Engineer: The target is a bacterial acylphosphatase.

Target sequence: MRARKFWVSGQVQGVGYRYFAVRVARELGLKGWVRNLSDGRVEAYAAGPARLLEDFEARLRQGPPAGEVRGVEVEDSSHDGRIEGFDIR

Starting minibinder: MSIREELERYIVLFISVFKKMYAFLKKNGYNEAAEVFDDKIDDKLFDLHEAAEAGDRKKFRKVAREIMAISKGYGKKYGAEEITEPLNNN

In silico complex, binder last:
């Protein structure tokens, strides 16, 4: 089990991005959360098998149809075993 | 029409309205209202998707009506009823 953080830039707020991210993460069985940042980015934390985290990253770079993703920054993170499910924060 | 096809149609409609409303609120300086609206709609879109996955047509229609009501309420409150007009025929 690994954990990663993601920062998504572009036209990614007000476009259903968090709904999209939660749907994808739950489909993959990942635990974590997604939130809007005040600077216009979307931040996500996800924990699960490394291969599924790579699939999640690919989906984040694609984004929902209404959005326009300019980039995704990814960093390894500490696993927080207290997090259950995947939700919007 | 299957519930999955209905979901796809509603998602397209609601996100189109949502994107315009969010942009309008931000452009006119209603930043806090834009963020609250974004939060409410994202949460309801998730509920709509879950109802469709469960095949629960009663809950699906209820959530769809809730999304429309929230959106129309913002349209009235902020003078943006043109943005929510496409919802009036559903």
């Amino acid at each position: 089990m690994r954990a990663r953080k993601f920062w998504v830039s572009g036209q990614v707020q007000g476009v259903g991005y968090r709904y999209f991210a939660v749907r994808v993460a739950r489909e993959l069985g990942l635990k974590g959360w997604v939130r809007n940042l005040s600077d216009g980015r979307v931040e996500a934390y996800a924990a699960g098998p490394a291969r599924l985290l790579e699939d999640f990253e690919a989906r984040l770079r694609q984004g929902p149809p209404a959005g326009e993703v300019r980039g995704v920054e990814v960093e390894d993170s500490s696993h927080d075993g207290r997090i259950e499910g995947f939700d919007i924060r | 029409m299957s519930i999955r096809e209905e979901l796809e149609r509603y998602i397209v409609l609601f996100i189109s309205v949502f994107k315009k409303m969010y942009a309008f609120l931000k452009k006119n300086g209603y930043n806090e209202a834009a963020e609250v609206f974004d939060d409410k709609i994202d949460d309801k879109l998730f509920d709509l998707h879950e109802a469709a996955e469960a095949g629960d047509r009663k809950k699906f229609r209820k959530v769809a009506r809730e999304i429309m009501a929230i959106s129309k309420g913002y349209g009235k409150k902020y003078g943006a009823e043109e943005i929510t007009e496409p919802l009036n025929n559903n």

All structures, and all verdicts on whether a mutation helps, hurts or preserves binding, are computed rather than measured.

What happens with Asp38Glu? On the binder's second helix, Asp38 forms a salt bridge with target Arg18 and hydrogen-bonds to target Asn36 and the Gly14 backbone.

Analyst: Predicted binding is weaker, and the complex cannot be modelled reliably. The charge is unchanged, so the extra methylene probably pushes the carboxylate past its partners.

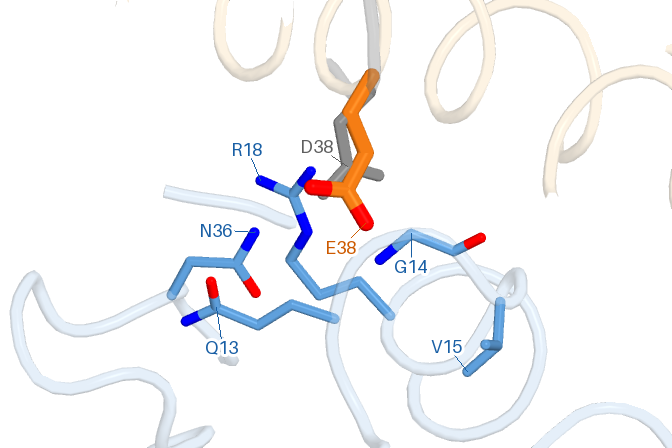
Asp38Glu laid onto the earlier pose near target Gly14, Arg18 and Asn36, with the old side chain gray, the new one orange and target residues blue. Dashes in these pictures mark polar contacts in a single prediction; a bond that most other predictions lack is treated as absent in the text.

Engineer: One turn along, Asp42 also pairs with target Arg18. What about Asp42Trp?

Analyst: That variant is predicted to bind worse. Its placement is uncertain, but losing a negative charge beside the arginine is a plausible cause.

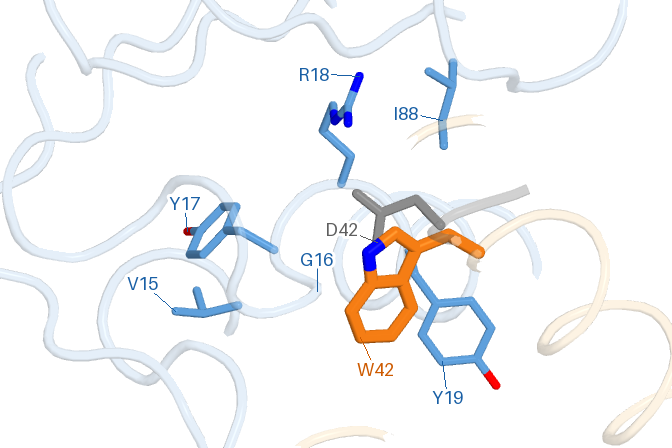
Asp42Trp near target Gly16, Arg18 and Tyr19.

Engineer: And Asp43Arg, where the aspartate only grazes target Ile88?

Analyst: It is expected to enhance affinity greatly, and becomes the working design. Arg43 lies against Ile88 and hydrogen-bonds to its backbone. Binder Lys19 also gains packing on target Ala66, and binder Asp42 on target Gly16. Longer reach may help, as may having one less acid in a crowded acidic stretch of the helix.

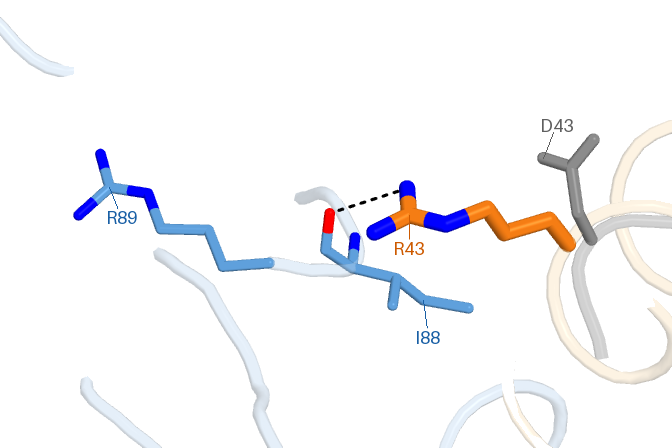
Asp43Arg beside target Ile88 and Arg89.

Engineer: How does Asp38Asn + Arg43Ile fare? Asp38 holds target Gly14, Arg18 and Asn36, while Arg43 holds target Ile88.

Analyst: It is far inferior by the score. Both new residues merely brush those partners, and binder Asp42 comes off target Gly16. Asparagine cannot form the salt bridge and isoleucine's side chain cannot hydrogen-bond, so either could be responsible.

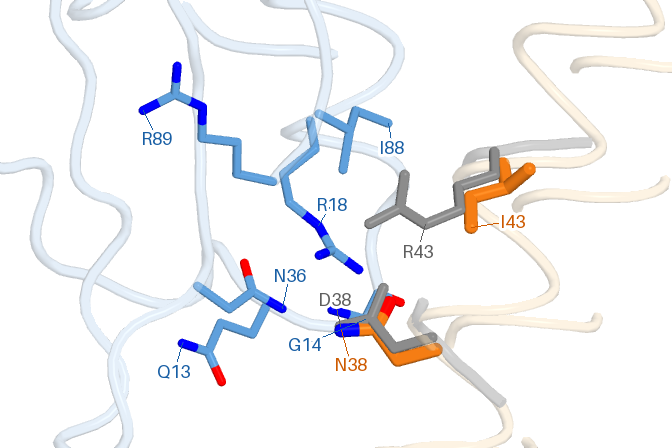
Asp38Asn + Arg43Ile with target Gly14, Arg18, Asn36 and Ile88.

Engineer: On the first helix, Ile11 rests against target Tyr19. What does Ile11Gln do?

Analyst: Predicted binding is much weaker, with no dependable pose. A polar amide is probably a poor substitute for hydrocarbon against that ring.

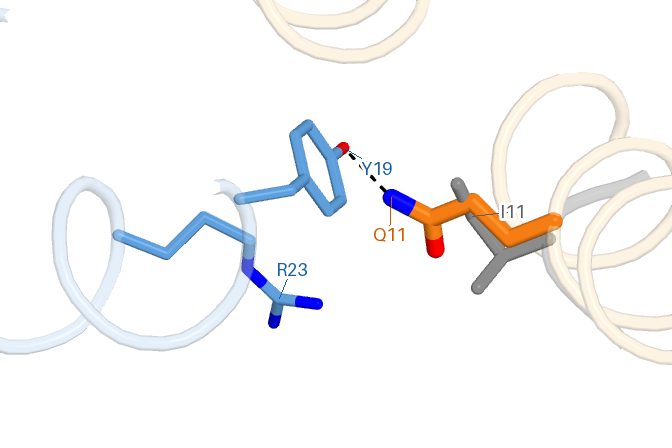
Ile11Gln near target Tyr19 and Arg23.

Engineer: What about Glu35Asp + Glu50Gln, on the second helix? Glu35 has no stable target contact, and Glu50 forms a salt bridge with target Arg26.

Analyst: The pair is predicted to bind better, so both join the working design. Asp35 still has no stable partner, Gln50 hardly reaches Arg26, and binder Phe18 gains contact with target Val15. The salt bridge seems dispensable, but the contacts do not clearly explain the gain or show which mutation supplies it.

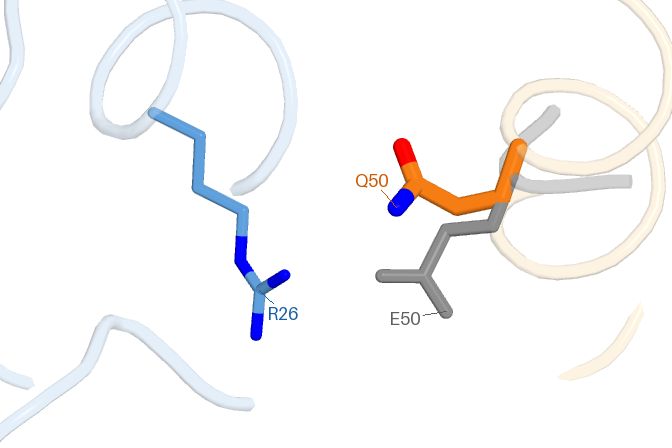
Glu50Gln beside target Arg26.

Engineer: Take Phe18Gln + Tyr22Leu, on the first helix. Phe18 covers the target loop at Gly14, Val15 and Gly16. Tyr22 lies against target Gln13 and Gly14, hydrogen-bonding to the former.

Analyst: This is expected to reduce affinity sharply. Gln18 keeps only Gly14 and Leu22 scarcely meets the loop, although binder Ile15 picks up target Val15. Glycines leave the backbone exposed, and flat rings probably cover it better than these replacements do.

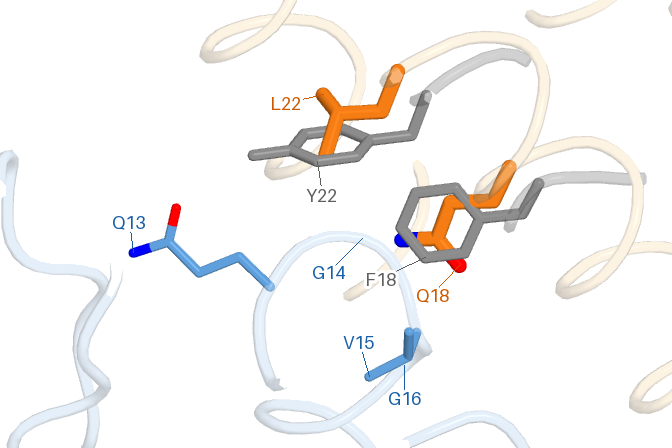
Phe18Gln + Tyr22Leu along target Gln13 through Gly16.

Engineer: And Phe18Ile + Lys19Ala? Phe18 sits on that same loop, while Lys19 touches target Val15 and hydrogen-bonds to the target's Ala66 backbone.

Analyst: The variant is inferior by the score. Both new residues skim target Gly14, and Ala19 only faintly meets Ala66, though binder Asp38 adds packing on Gly14. The smaller side chains likely fall short of the target, but their effects cannot be separated.

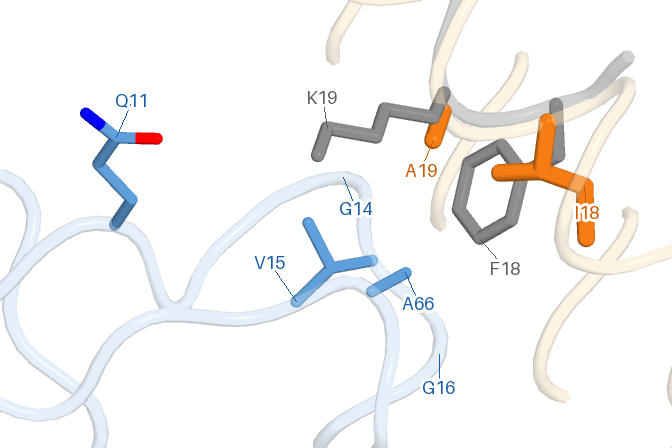
Phe18Ile + Lys19Ala near target Gly14, Val15, Gly16 and Ala66.

Engineer: On the second helix, Phe46 contacts the target's helical residues Tyr19, Val22 and Arg26. How does Phe46Leu compare?

Analyst: Predicted binding is stronger, and the working design takes this mutation. Leu46 keeps Tyr19 and Val22 and trades Arg26 for target Ile88, while binder Phe18 loses target Gly16. A compact, branched side chain may fit this hydrophobic patch better than a ring.

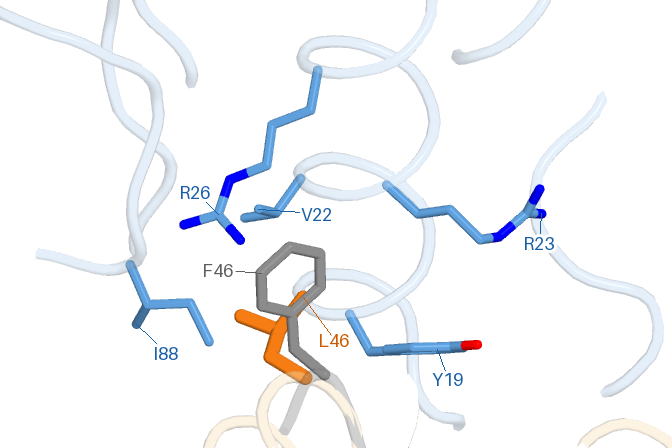
Phe46Leu among target Tyr19, Val22, Arg26 and Ile88.

Engineer: What comes of Phe18Tyr + Asp38Trp? Phe18 now touches target Gly14 and Val15, and Asp38 bonds to target Gly14, Arg18 and Asn36.

Analyst: It is predicted to bind far worse, and no trustworthy complex emerges. Bulky tryptophan probably disrupts the aspartate's polar network, though the tyrosine hydroxyl could also contribute.

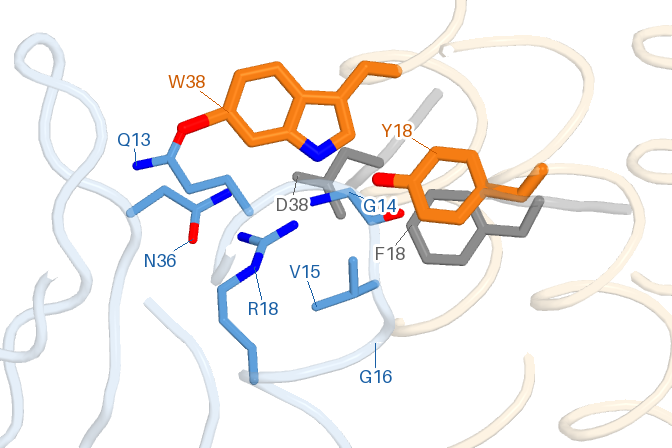
Phe18Tyr + Asp38Trp with target Gly14, Val15, Arg18 and Asn36.

Engineer: Asp42 both packs against target Arg18 and pairs with its charge. What about Asp42Arg?

Analyst: Expected affinity drops steeply. There is no reliable pose to inspect, but the mutation presumably turns attraction to Arg18 into repulsion.

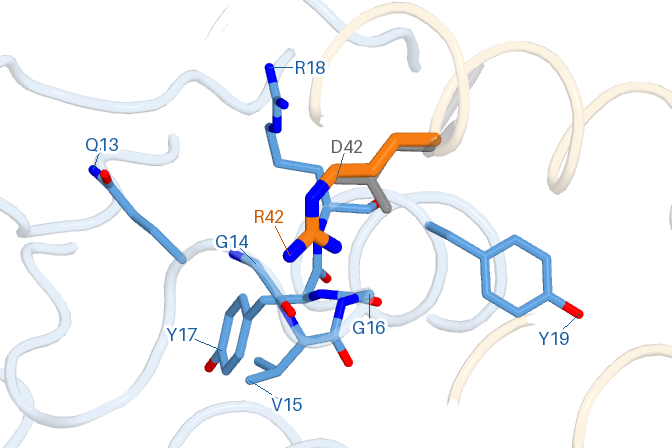
Asp42Arg laid onto the earlier pose near target Gly16, Arg18 and Tyr19.

Engineer: And Tyr22His, where the tyrosine lies over target Gln13 and Gly14?

Analyst: Predicted binding is about the same, so Tyr22 stays. His22 retains only Gly14, which suggests that a smaller ring covers enough of the loop.

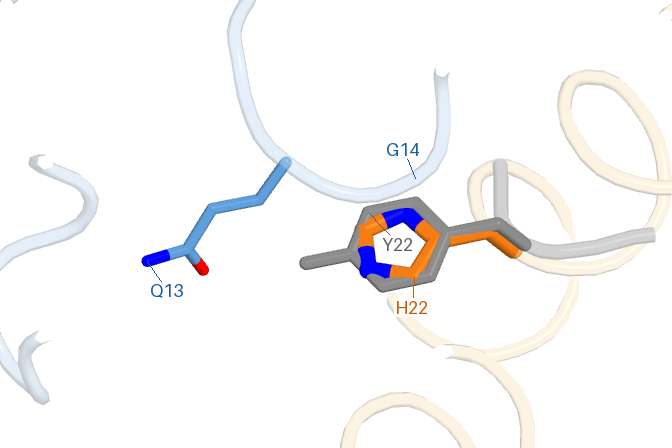
Tyr22His beside target Gln13 and Gly14.

Engineer: Asp39 makes another salt bridge from the second helix to target Arg18. What does Asp39Leu do?

Analyst: It is roughly level by the score and is not adopted. Leu39 leans on Arg18, perhaps making up for the lost charge pair. Binder Arg43 also loses its hold on target Ile88, so that contact may not be the whole reason Asp43Arg helps.

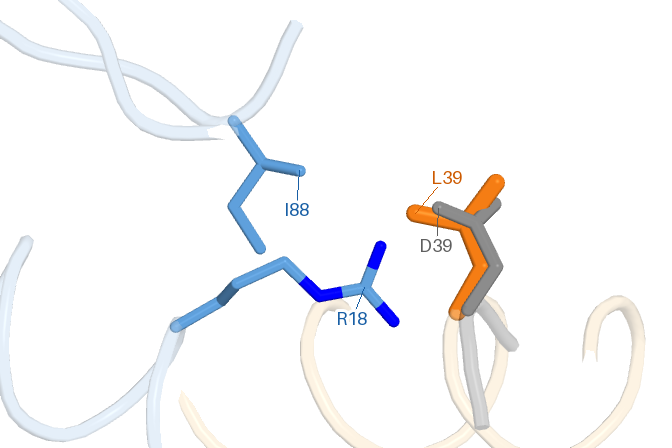
Asp39Leu near target Arg18 and Ile88.

Engineer: Further along that helix, Leu45 presses on target Tyr19. How about Leu45Ile?

Analyst: It is expected to reduce affinity. Ile45 still meets Tyr19, so the contacts leave this unexplained. Branching next to the backbone may suit the helix less well.

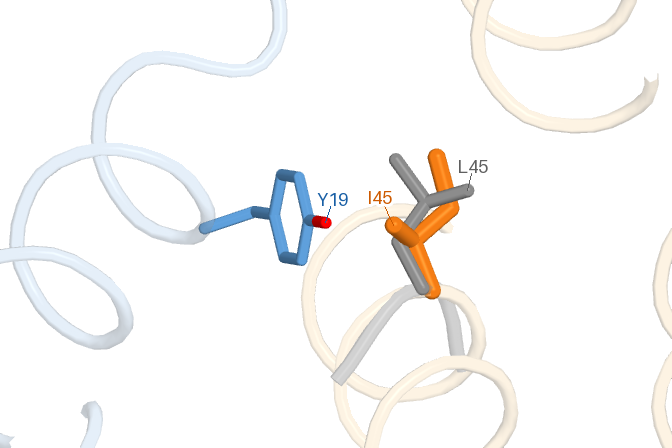
Leu45Ile beside target Tyr19.

Engineer: What of the opposite swap, Ile11Leu? Ile11 touches the same target tyrosine.

Analyst: Predicted affinity is essentially unchanged, and the working design keeps Ile11. Leu11 preserves the contact, and binder Phe18 regains target Gly16. Either aliphatic residue seems to serve here, unlike glutamine.

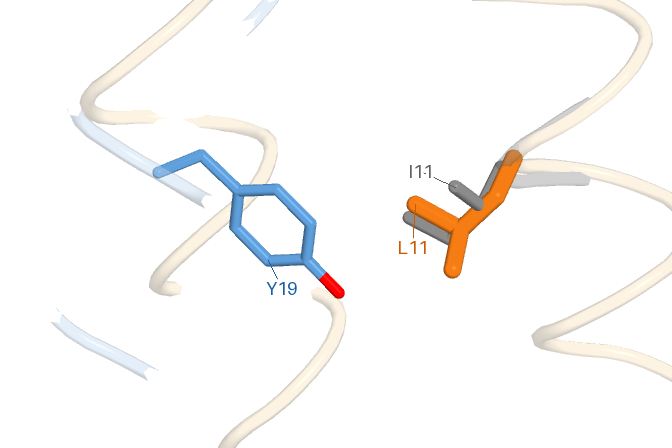
Ile11Leu beside target Tyr19.

Engineer: Consider Tyr22Leu + Asp42Trp. Tyr22 covers target Gln13 and Gly14, and Asp42 engages target Arg18.

Analyst: The combination is predicted to bind worse. Leu22 keeps Gly14, while Trp42 settles on target Gly16 and Tyr19. Binder Leu46 and Glu53 gain contacts with target Arg23, but the first helix loosens: Ile11 leaves target Tyr19, Phe18 leaves target Gly14, and Lys19 loses its bond to target Ala66. The missing Arg18 salt bridge and a shifted fit may both matter.

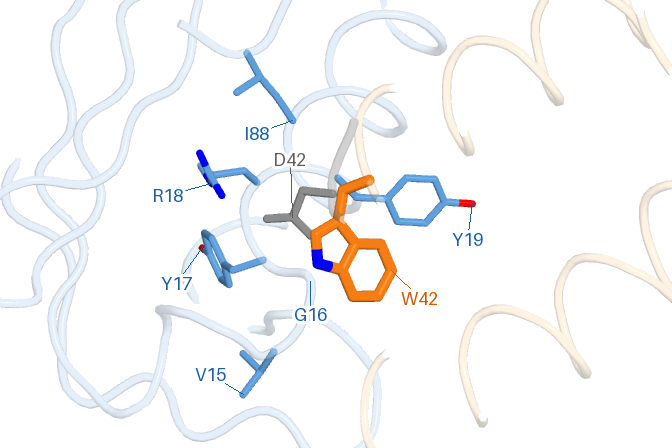
Asp42Trp among target Gly16, Arg18 and Tyr19.

Engineer: What about Phe18Arg alone, replacing the ring on target Gly14 and Val15?

Analyst: It is inferior by the score. The new arginine keeps only Gly14. Binder Asp38 loses its hydrogen bond to target Asn36 and its backbone hydrogen bond with target Arg18, and binder Asp42 shifts its packing from target Arg18 to Tyr19. A flexible, charged chain probably covers the loop poorly and unsettles the nearby network.

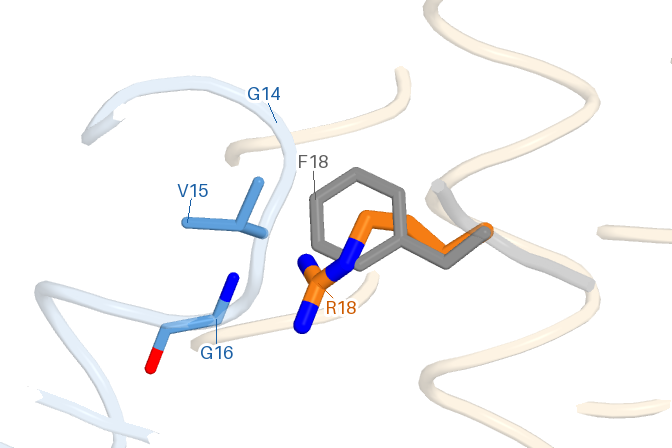
Phe18Arg along target Gly14, Val15 and Gly16.

Engineer: Leu46 sits among target Tyr19, Val22 and Ile88. How does Leu46Tyr fare?

Analyst: Predicted binding is far weaker. Tyr46 keeps Tyr19 and Val22 but touches target Arg26 instead of Ile88, as phenylalanine does. That again suggests a large ring fits this patch less well.

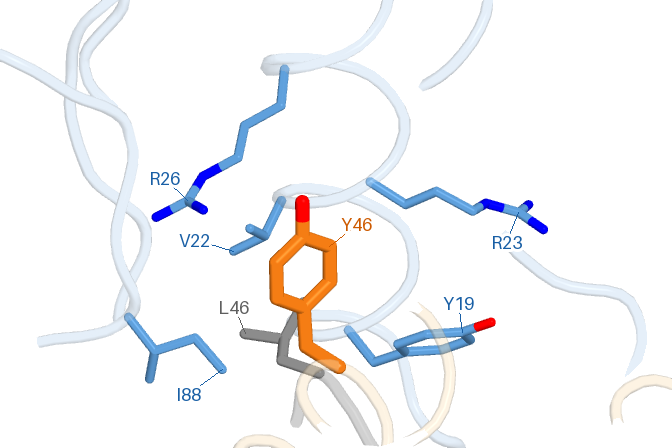
Leu46Tyr with target Tyr19, Val22, Arg26 and Ile88.

Engineer: And Leu46Pro, starting from those same leucine contacts?

Analyst: It is expected to reduce affinity. Pro46 retains target Tyr19 and Val22 but misses Ile88. Binder Ile15 and Asp42 gain contacts with Tyr19, while binder Arg43 ends up near the like charge of target Arg18. Proline likely fills too little space and may distort the helix.

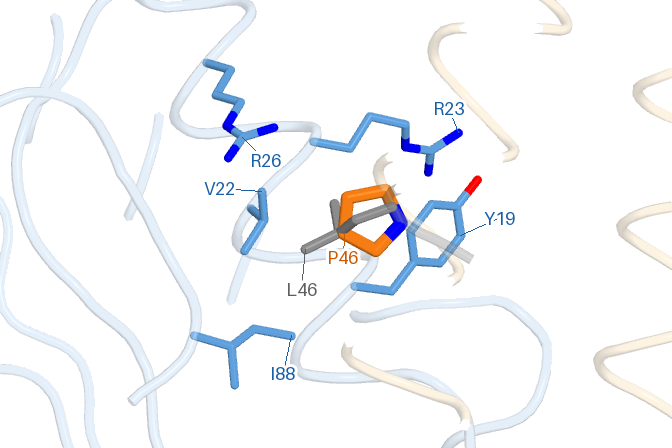
Leu46Pro near target Tyr19, Val22 and Ile88.

Engineer: Which design comes out best overall?

Analyst: The one carrying Glu35Asp + Asp43Arg + Phe46Leu + Glu50Gln. It is predicted to bind far better than the start, and its interface is modelled with confidence.

Final sequence: MSIREELERYIVLFISVFKKMYAFLKKNGYNEAADVFDDKIDRKLLDLHQAAEAGDRKKFRKVAREIMAISKGYGKKYGAEEITEPLNNN

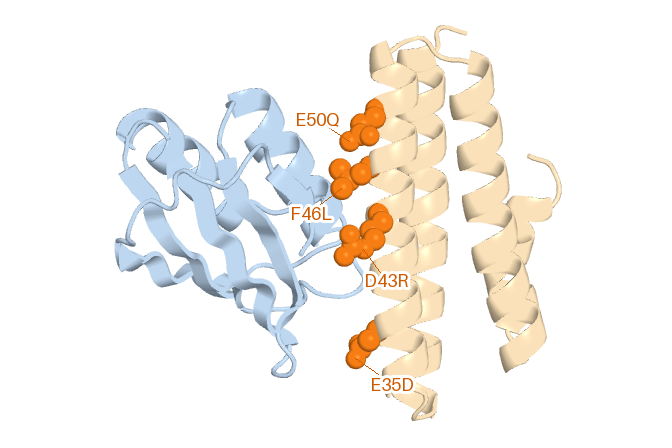
The final complex, with the target pale blue, the binder pale orange and side chains that differ from the start as orange spheres.

Engineer: So what does this target want from a binder?

Analyst: Around target Arg18, the predictions favor aspartates at binder positions 38 and 42, with Asp38 also bonding to target Gly14 and Asn36. Position 39 is more forgiving and accepts leucine. Over the target's glycine-rich loop, they favor binder Phe18 and either tyrosine or histidine at 22. Binder Lys19 reaches target Val15 and Ala66, though no variant isolates its contribution.

Around target Tyr19, they favor aliphatic binder residues: isoleucine or leucine at 11, and leucine at 45 and 46. Binder His49 also hydrogen-bonds to that tyrosine, but is never varied. Near target Ile88, arginine is strongly preferred to aspartate at binder position 43, whereas a salt bridge to target Arg26 appears optional.

The predictions argue against lengthening the binder's Asp38, putting bulk or positive charge at 42, giving up the ring at 18, and using glutamine at 11, isoleucine at 45, or an aromatic residue or proline at 46.